The starting design is a 119-residue nanobody against a YbjN domain-containing protein from Corynebacterium, with all three CDR loops resting on the target's strands and adjoining loops. Every structure and outcome here is computed, with no binding measurement behind it.

Target: MPELNAVTYARVKDALASVDVELEDIDFPDVGHARLNNIDTFIAVLDNQSVIVRAEYPLESLEGPWFAACNHFNARLHGVKAVVATSGDTHGLRTESEFPVSAYMSDAQLQESLEIRIDLVLAGMKALQDLGKK

Starting design: EVQLVESGGGVVQPGGSLRLSCAASGSFFRVSNIAWYRQAPGKQRELVALIKPDGGTRSADSVKGRFTISRVNAKDTVYLQMNSLRPEDTALYYCYMEHEVFGVTLVYWGQGTLVTVSS

Predicted starting complex, target first:
């Protein structure tokens, strides 16, 4: 029977390192960054609650079909969300997926959950970029 | 850990040029706002120029037409090209980087590089 343990940021780093993804710490507790498929990706561990996987992509402007593309995406897909995000005068696309960890996880469960969520946010970001072309 | 290291400061005559560089060690440079600030003795630190992740820029009125900010994402480096330098441009120039992560703005400063414009 697999042993279930609390999901910590250290365990997340170890799981990703085992598949040659090095998560770099940032100056915010339990958050790391990696550039995956040339997309800036952040992973956060919310204590005793969840892990959040988020990809970010800068936009030059809010002109274009970005809001509609995100709404279409969100209406069709499960387990991942897409938004247009604004911070001050900076704009970007964000895809994000979250999974709960309050019930603890085995190493195999954690690894699989991370891989699935990373794949979802990266594939989702690529799809959004493609939808915004024209 | 993100660190910003400035270089390119020095002494130059009025009308001269300098190019400042800021190398970012850290992985999220591409999604961050990067800026140059300056502080002359006895003055408040002021924004000189800012470049956004998408390449959009803005500059203080006092340097428009003379200073140009640019970034090379492949090198995680931002530059400030300073032309037509004046004595009032004499200051300690700081590199600045910011990015919002989960509702919190992370801010980083370099140690500064001194620019002196004198005859």
């Amino acid at each position: 029977m697999p042993e279930l343990n609390a999901v910590t940021y250290a365990r997340v780093k170890d799981a990703l390192a085992s598949v040659d993804v090095e998560l770099e710490d940032i100056d915010f507790p339990d958050v790391g960054h990696a550039r995956l498929n040339n997309i800036d990706t952040f992973i956060a561990v919310l204590d005793n609650q969840s892990v959040i996987v988020r990809a970010e992509y800068p936009l030059e402007s809010l002109e274009g079909p970005w809001f509609a593309a995100c709404n279409h995406f969100n209406a069709r897909l499960h387990g991942v969300k897409a938004v247009v995000a604004t911070s001050g005068d900076t704009h970007g696309l964000r895809t994000e997926s979250e999974f709960p960890v309050s019930a603890y996880m085995s190493d195999a469960q954690l690894q699989e959950s991370l891989e699935i969520r990373i794949d979802l946010v990266l594939a989702g970001m690529k799809a959004l970029q493609d939808l915004g072309k024209k | 850990e993100v660190q910003l290291v400035e270089s390119g400061g020095g002494v130059v005559q009025p009308g001269g040029s300098l190019r400042l560089s800021c190398a970012a060690s850290g992985s999220f440079f591409r999604v961050s706002n990067i800026a140059w600030y300056r502080q002359a003795p006895g003055k408040q630190r002021e924004l000189v120029a800012l470049i956004k992740p998408d390449g959009g820029t803005r500059s203080a009125d006092s340097v428009k037409g003379r200073f140009t900010i640019s970034r090379v994402n492949a090198k995680d480096t931002v530059y400030l090209q300073m032309n037509s330098l004046r004595p009032e441009d004499t200051a300690l120039y700081y590199c600045y980087m910011e990015h919002e992560v989960f509702g919190v703005t992370l801010v980083y400063w370099g140690q500064g590089t001194l620019v002196t414009v004198s005859s």

Residues are numbered sequentially along each chain, not by an antibody scheme. CDR1 lies over target H33, R35 and F42, while CDR2 meets target P58 to E60, D89 and T90. CDR3 reaches from target I26 and D27 across the strands to S87. Both chains have an F28 and a V31.

## Design 1: D54L

Is D54L predicted to make the nanobody a weaker binder?

Result: No, a stronger one. The CDR2 aspartate lies against target L59 and E60; leucine keeps both contacts and adds P58. Removing a negative charge beside E60 and offering nonpolar surface to its neighbours probably helps. Target F42 also trades contact with binder H99 for binder F102. D54L becomes the running best.

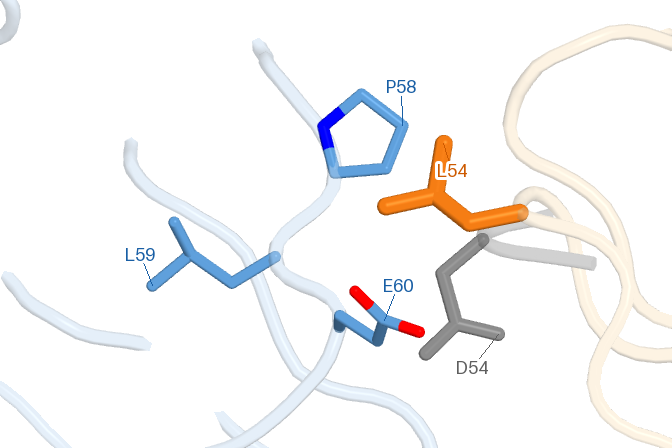
D54L beside target P58, L59 and E60, with the old side chain gray, the new one orange and target residues blue. Here and below, any dashes link polar atoms that lie close in one sampled model; the text counts only contacts that most of the models share.

## Design 2: R30Y/E100Q

Would ordering R30Y/E100Q be expected to give a better binder than the running best?

Result: No, a far worse one. Binder R30 in CDR1 hydrogen-bonds to target N38, while E100 in CDR3 hydrogen-bonds to target S87 and forms a salt bridge with R94. Glutamine cannot keep that bridge, but the variant has no reliable placement, and neither mutation can be blamed alone.

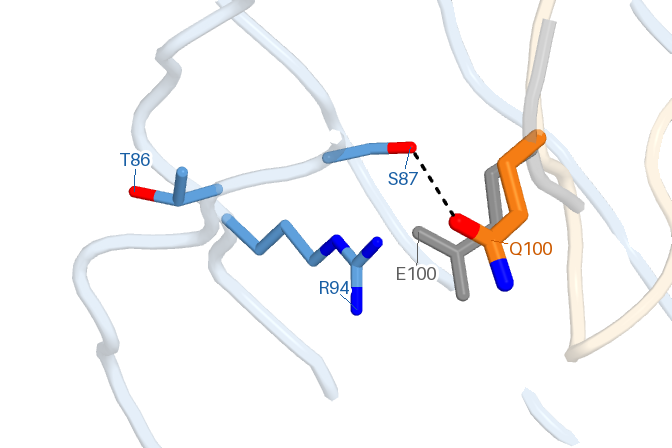
E100Q with target T86, S87 and R94.

## Design 3: F28W

Is predicted binding improved by F28W?

Result: It appears not; it worsens sharply. Binder F28 in CDR1 nestles against target I26, H33 and F42. With tryptophan, no convincing complex emerges, suggesting that the double ring is too bulky for this patch.

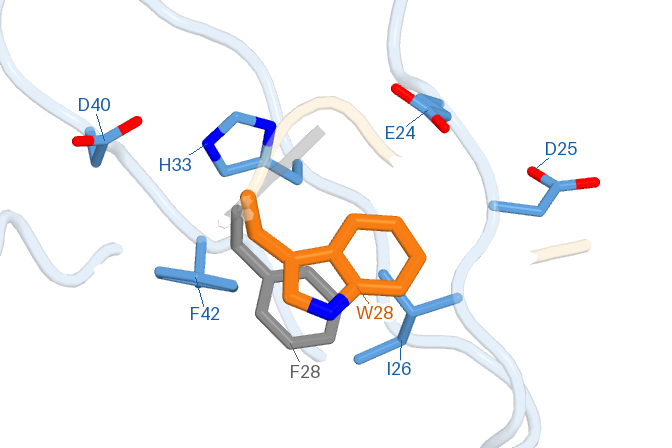
F28W among target I26, H33, D40 and F42.

## Design 4: F102K

Is modelled binding preserved, improved or reduced following F102K?

Result: Greatly reduced. Binder F102 in CDR3 contacts target V31, F42, A44, I52 and R54. The lysine variant cannot be placed reliably, plausibly because it brings a positive charge into a largely nonpolar patch beside an arginine.

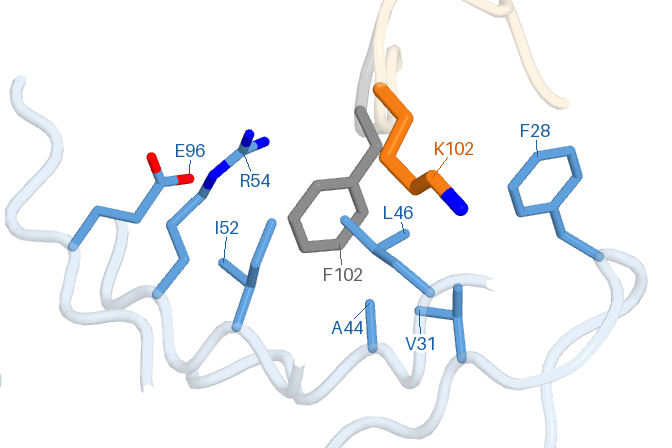
F102K facing target V31, A44, I52 and R54.

## Design 5: P53S

What is the predicted binding consequence of P53S?

Result: Much reduced binding. Binder P53 in CDR2 rests on target P58 and T90, and serine leaves the binding arrangement uncertain. Proline may supply both nonpolar contact and a backbone constraint that shapes the loop.

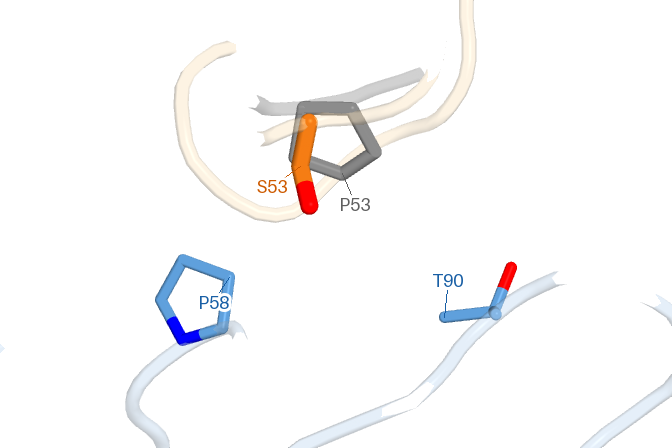
P53S next to target P58 and T90.

## Design 6: F28S

Does F28S make the nanobody a weaker binder in the predictions?

Result: Yes, far weaker. The binder's ring against target I26, H33 and F42 is gone, and no dependable pose remains. Serine is probably too small and polar to cover that surface.

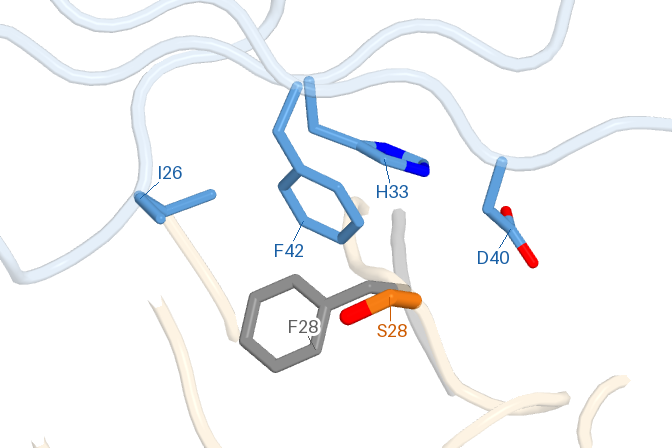
F28S with target I26, H33, D40 and F42.

## Design 7: R30E

Would R30E give a better predicted binder than the running best?

Result: No, a worse one. Binder R30 sits close to the like charge of target R35, so reversing it looks attractive. Yet the arginine also packs against R35 and hydrogen-bonds to target N38. Those contacts may outweigh the repulsion, though the glutamate's position is too uncertain to tell.

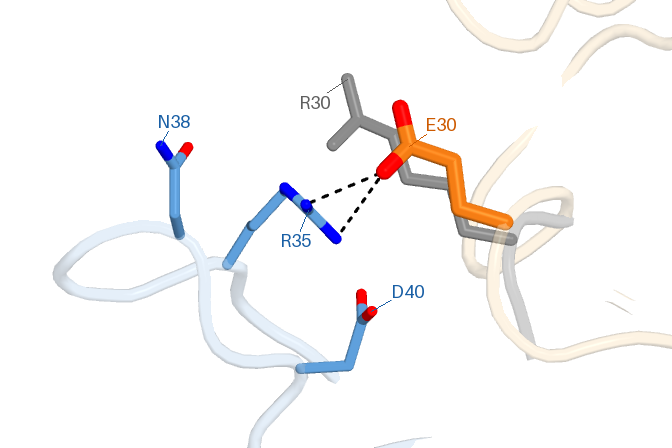
R30E near target R35, N38 and D40.

## Design 8: F102Q

Is computed binding improved by F102Q?

Result: It appears not; it falls steeply. The binder loses its ring against target V31, F42, A44, I52 and R54, and finds no clear placement. Since glutamine is neutral, lost hydrophobic packing is a likelier shared explanation for this result and F102K than charge.

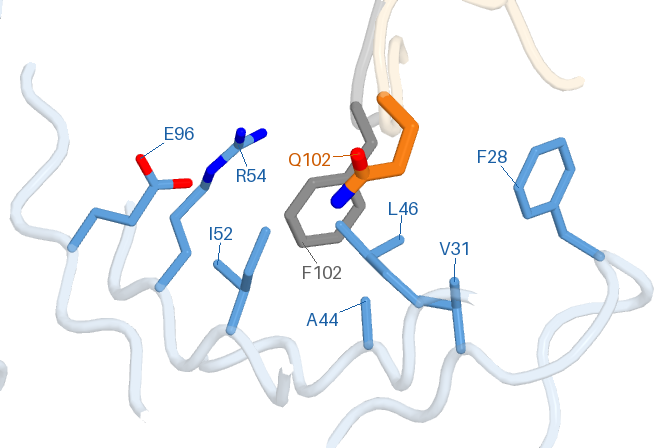
F102Q facing target V31, A44, I52 and R54.

## Design 9: S27L

Is predicted binding preserved, improved or reduced following S27L?

Result: Severely reduced. Binder S27 in CDR1 hydrogen-bonds to target E24 and H33. Leucine has no hydroxyl and may crowd these polar neighbours, though there is no trustworthy pose to confirm it.

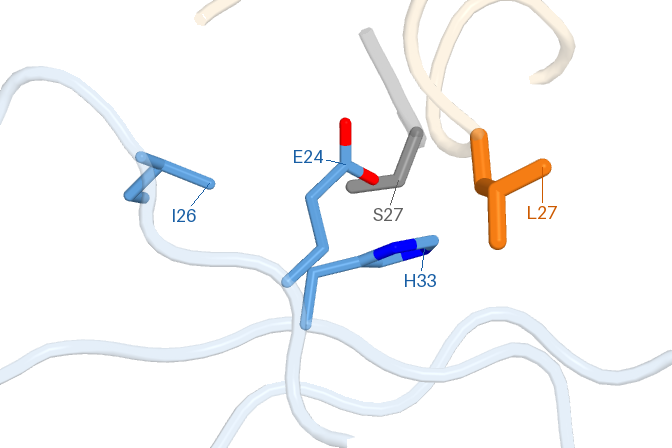
S27L beside target E24, I26 and H33.

## Design 10: F28Y

What does F28Y do to modelled binding?

Result: It reduces it, though less than tryptophan or serine does. Tyrosine keeps the contacts with target I26, H33 and F42, but binder F102 loses touch with F42. The added hydroxyl may disturb a fit that suits phenylalanine closely.

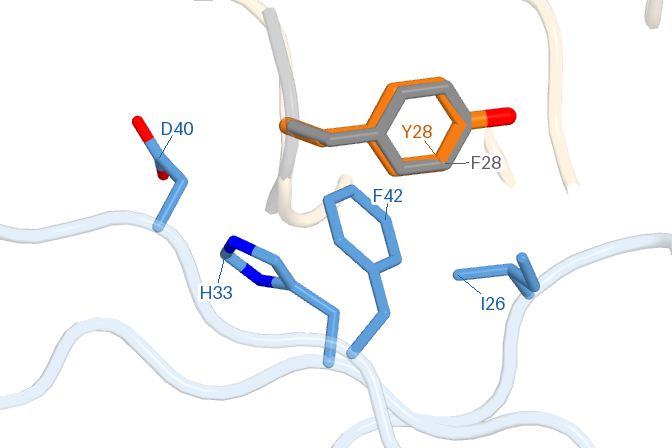
F28Y against target I26, H33, D40 and F42.

## Design 11: T105L

Is T105L expected to make the nanobody a weaker binder?

Result: No, a stronger one. Neither residue at this CDR3 position touches the target steadily, and binder F102 loses contact with target F42, so the contacts do not explain the gain. The running best is now D54L/T105L.

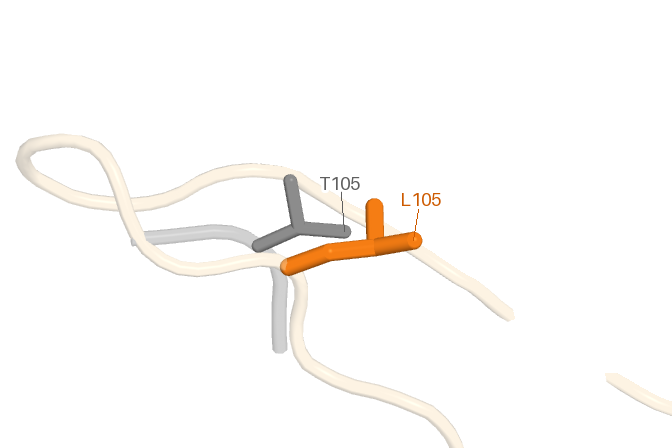
T105L, with no target residue close enough to draw.

## Design 12: V31Y

Would ordering V31Y give a better predicted binder than the running best?

Result: No, a much worse one. Binder V31 in CDR1 fits against target D40, F42 and P58. Tyrosine leaves the complex poorly defined, perhaps because a space suited to valine cannot take a large ring.

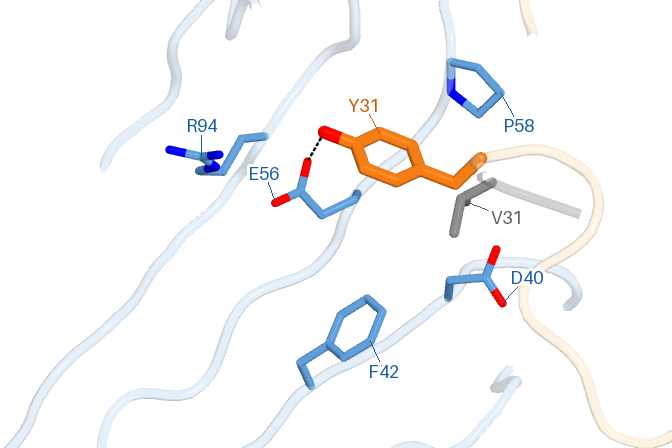
V31Y among target D40, F42, E56, P58 and R94.

## Design 13: V104K

Is the binder's predicted affinity improved by V104K?

Result: It appears so. The CDR3 valine touches target F28; lysine keeps that contact and adds a hydrogen bond to the backbone of target D27. Its long carbon chain and polar tip seem to suit both jobs. Binder F102 gains contacts with target F28 and F42, although binder S27 loses its hydrogen bonds and V101 leaves target I26. V104K joins the running best.

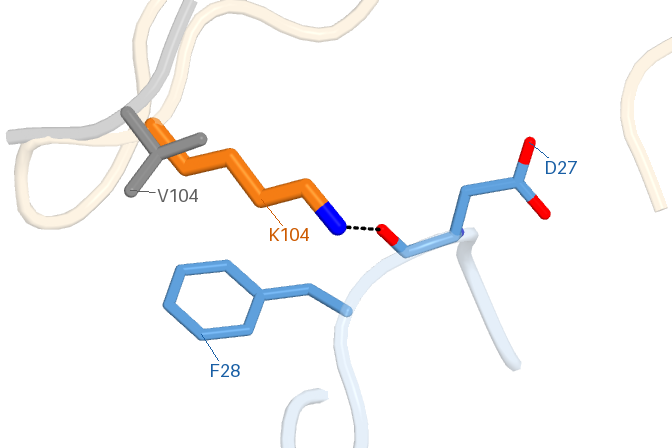
V104K beside target D27 and F28.

## Design 14: G56S

Is computed binding preserved, improved or reduced following G56S?

Result: Roughly preserved. The CDR2 glycine only grazes target E60, whereas serine hydrogen-bonds to it. That bond may merely replace ones made with water. G56S is not carried forward.

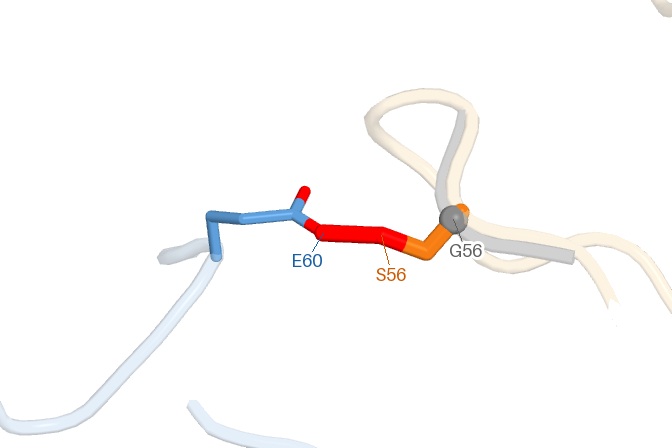
G56S next to target E60.

## Design 15: I34M/L54T

What is the predicted binding consequence of I34M/L54T?

Result: Enhanced binding. Binder position 34 in CDR1 has no steady target contact before or after. T54 keeps leucine's contacts with target P58, L59 and E60, and binder V31 gains contact with P58. An uncharged residue at 54 may matter more than a strongly hydrophobic one, but neither mutation can be credited alone. Both enter the running best.

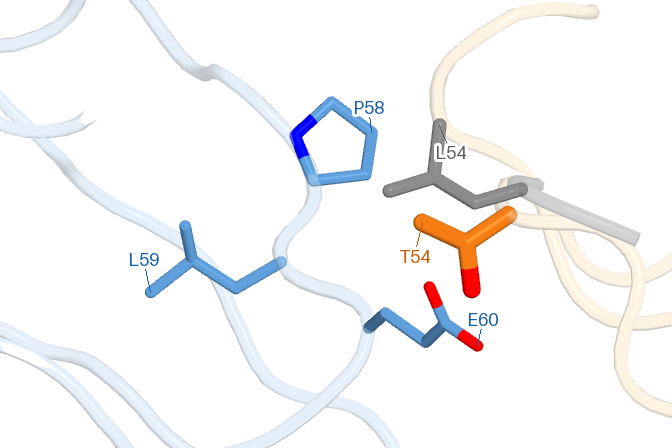
L54T against target P58, L59 and E60.

## Design 16: E100S/K104N

Is E100S/K104N predicted to make the nanobody a weaker binder?

Result: Yes, weaker. At binder position 100, serine loses the hydrogen bond to target S87 and only brushes S87 and E56. At 104, asparagine still touches target F28 but loses the bond to D27's backbone. Binder F102 also leaves target F28. Both replacements may be too short, though their effects cannot be separated.

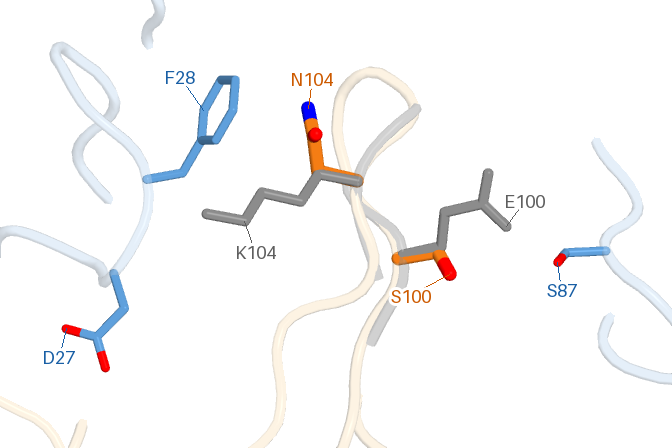
E100S/K104N with target D27, F28 and S87.

## Design 17: R30Q/F102I

Is modelled binding improved by R30Q/F102I?

Result: It appears not; it worsens. Binder Q30 hydrogen-bonds to target R35 instead of N38. Binder I102 keeps target A44 and I52 but loses F28, V31, F42 and R54. Binder K104 trades its earlier contacts for salt bridges with target D27 and D30, and Y108 shifts from target D27 to I26's backbone. Reduced packing at 102 is a plausible cost, but neither mutation is tested alone.

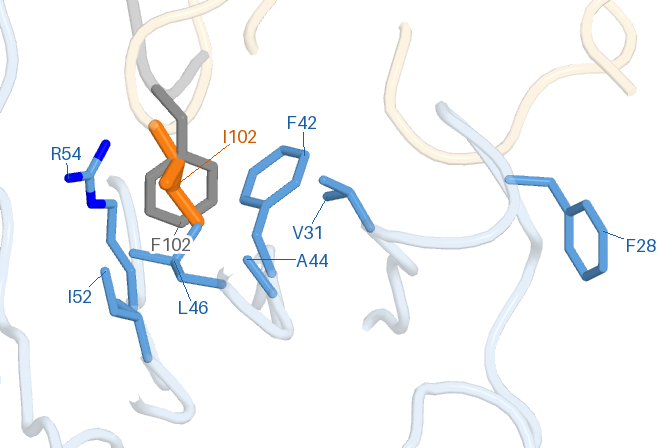
F102I among target F28, V31, F42, A44, I52 and R54.

## The overall best

Design 15, carrying I34M/D54T/V104K/T105L, is the overall best and is predicted to bind far better than the starting design.

Final design: EVQLVESGGGVVQPGGSLRLSCAASGSFFRVSNMAWYRQAPGKQRELVALIKPTGGTRSADSVKGRFTISRVNAKDTVYLQMNSLRPEDTALYYCYMEHEVFGKLLVYWGQGTLVTVSS

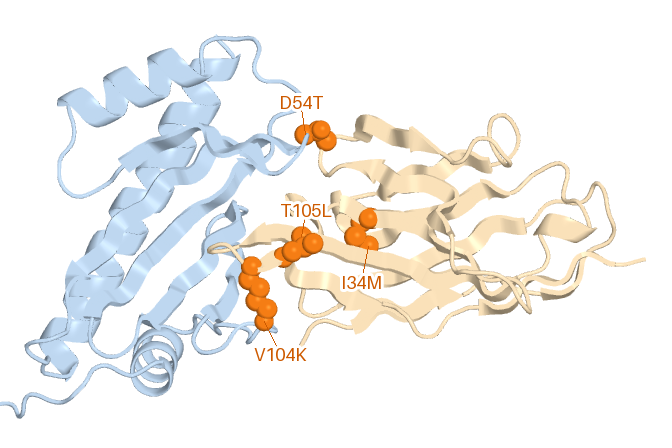
The final complex, with the target pale blue, the binder pale orange and side chains that differ from the start as orange spheres.

## What this target wants

The predictions favor phenylalanine at binder positions 28 and 102, covering the nonpolar surface around target F42. Nearby, they favor compact V31, rigid P53 and an uncharged residue at 54 against target P58 to E60. Long polar side chains, binder R30, E100 and K104, reach target N38, S87 and the D27 backbone respectively. Binder L105 is favored without steady contact, while M34 is supported only together with T54.

They disfavor resizing the ring at binder position 28, polar replacements at 102, extra bulk at 27 or 31, charge reversal at 30, and shortening 100 and 104 together.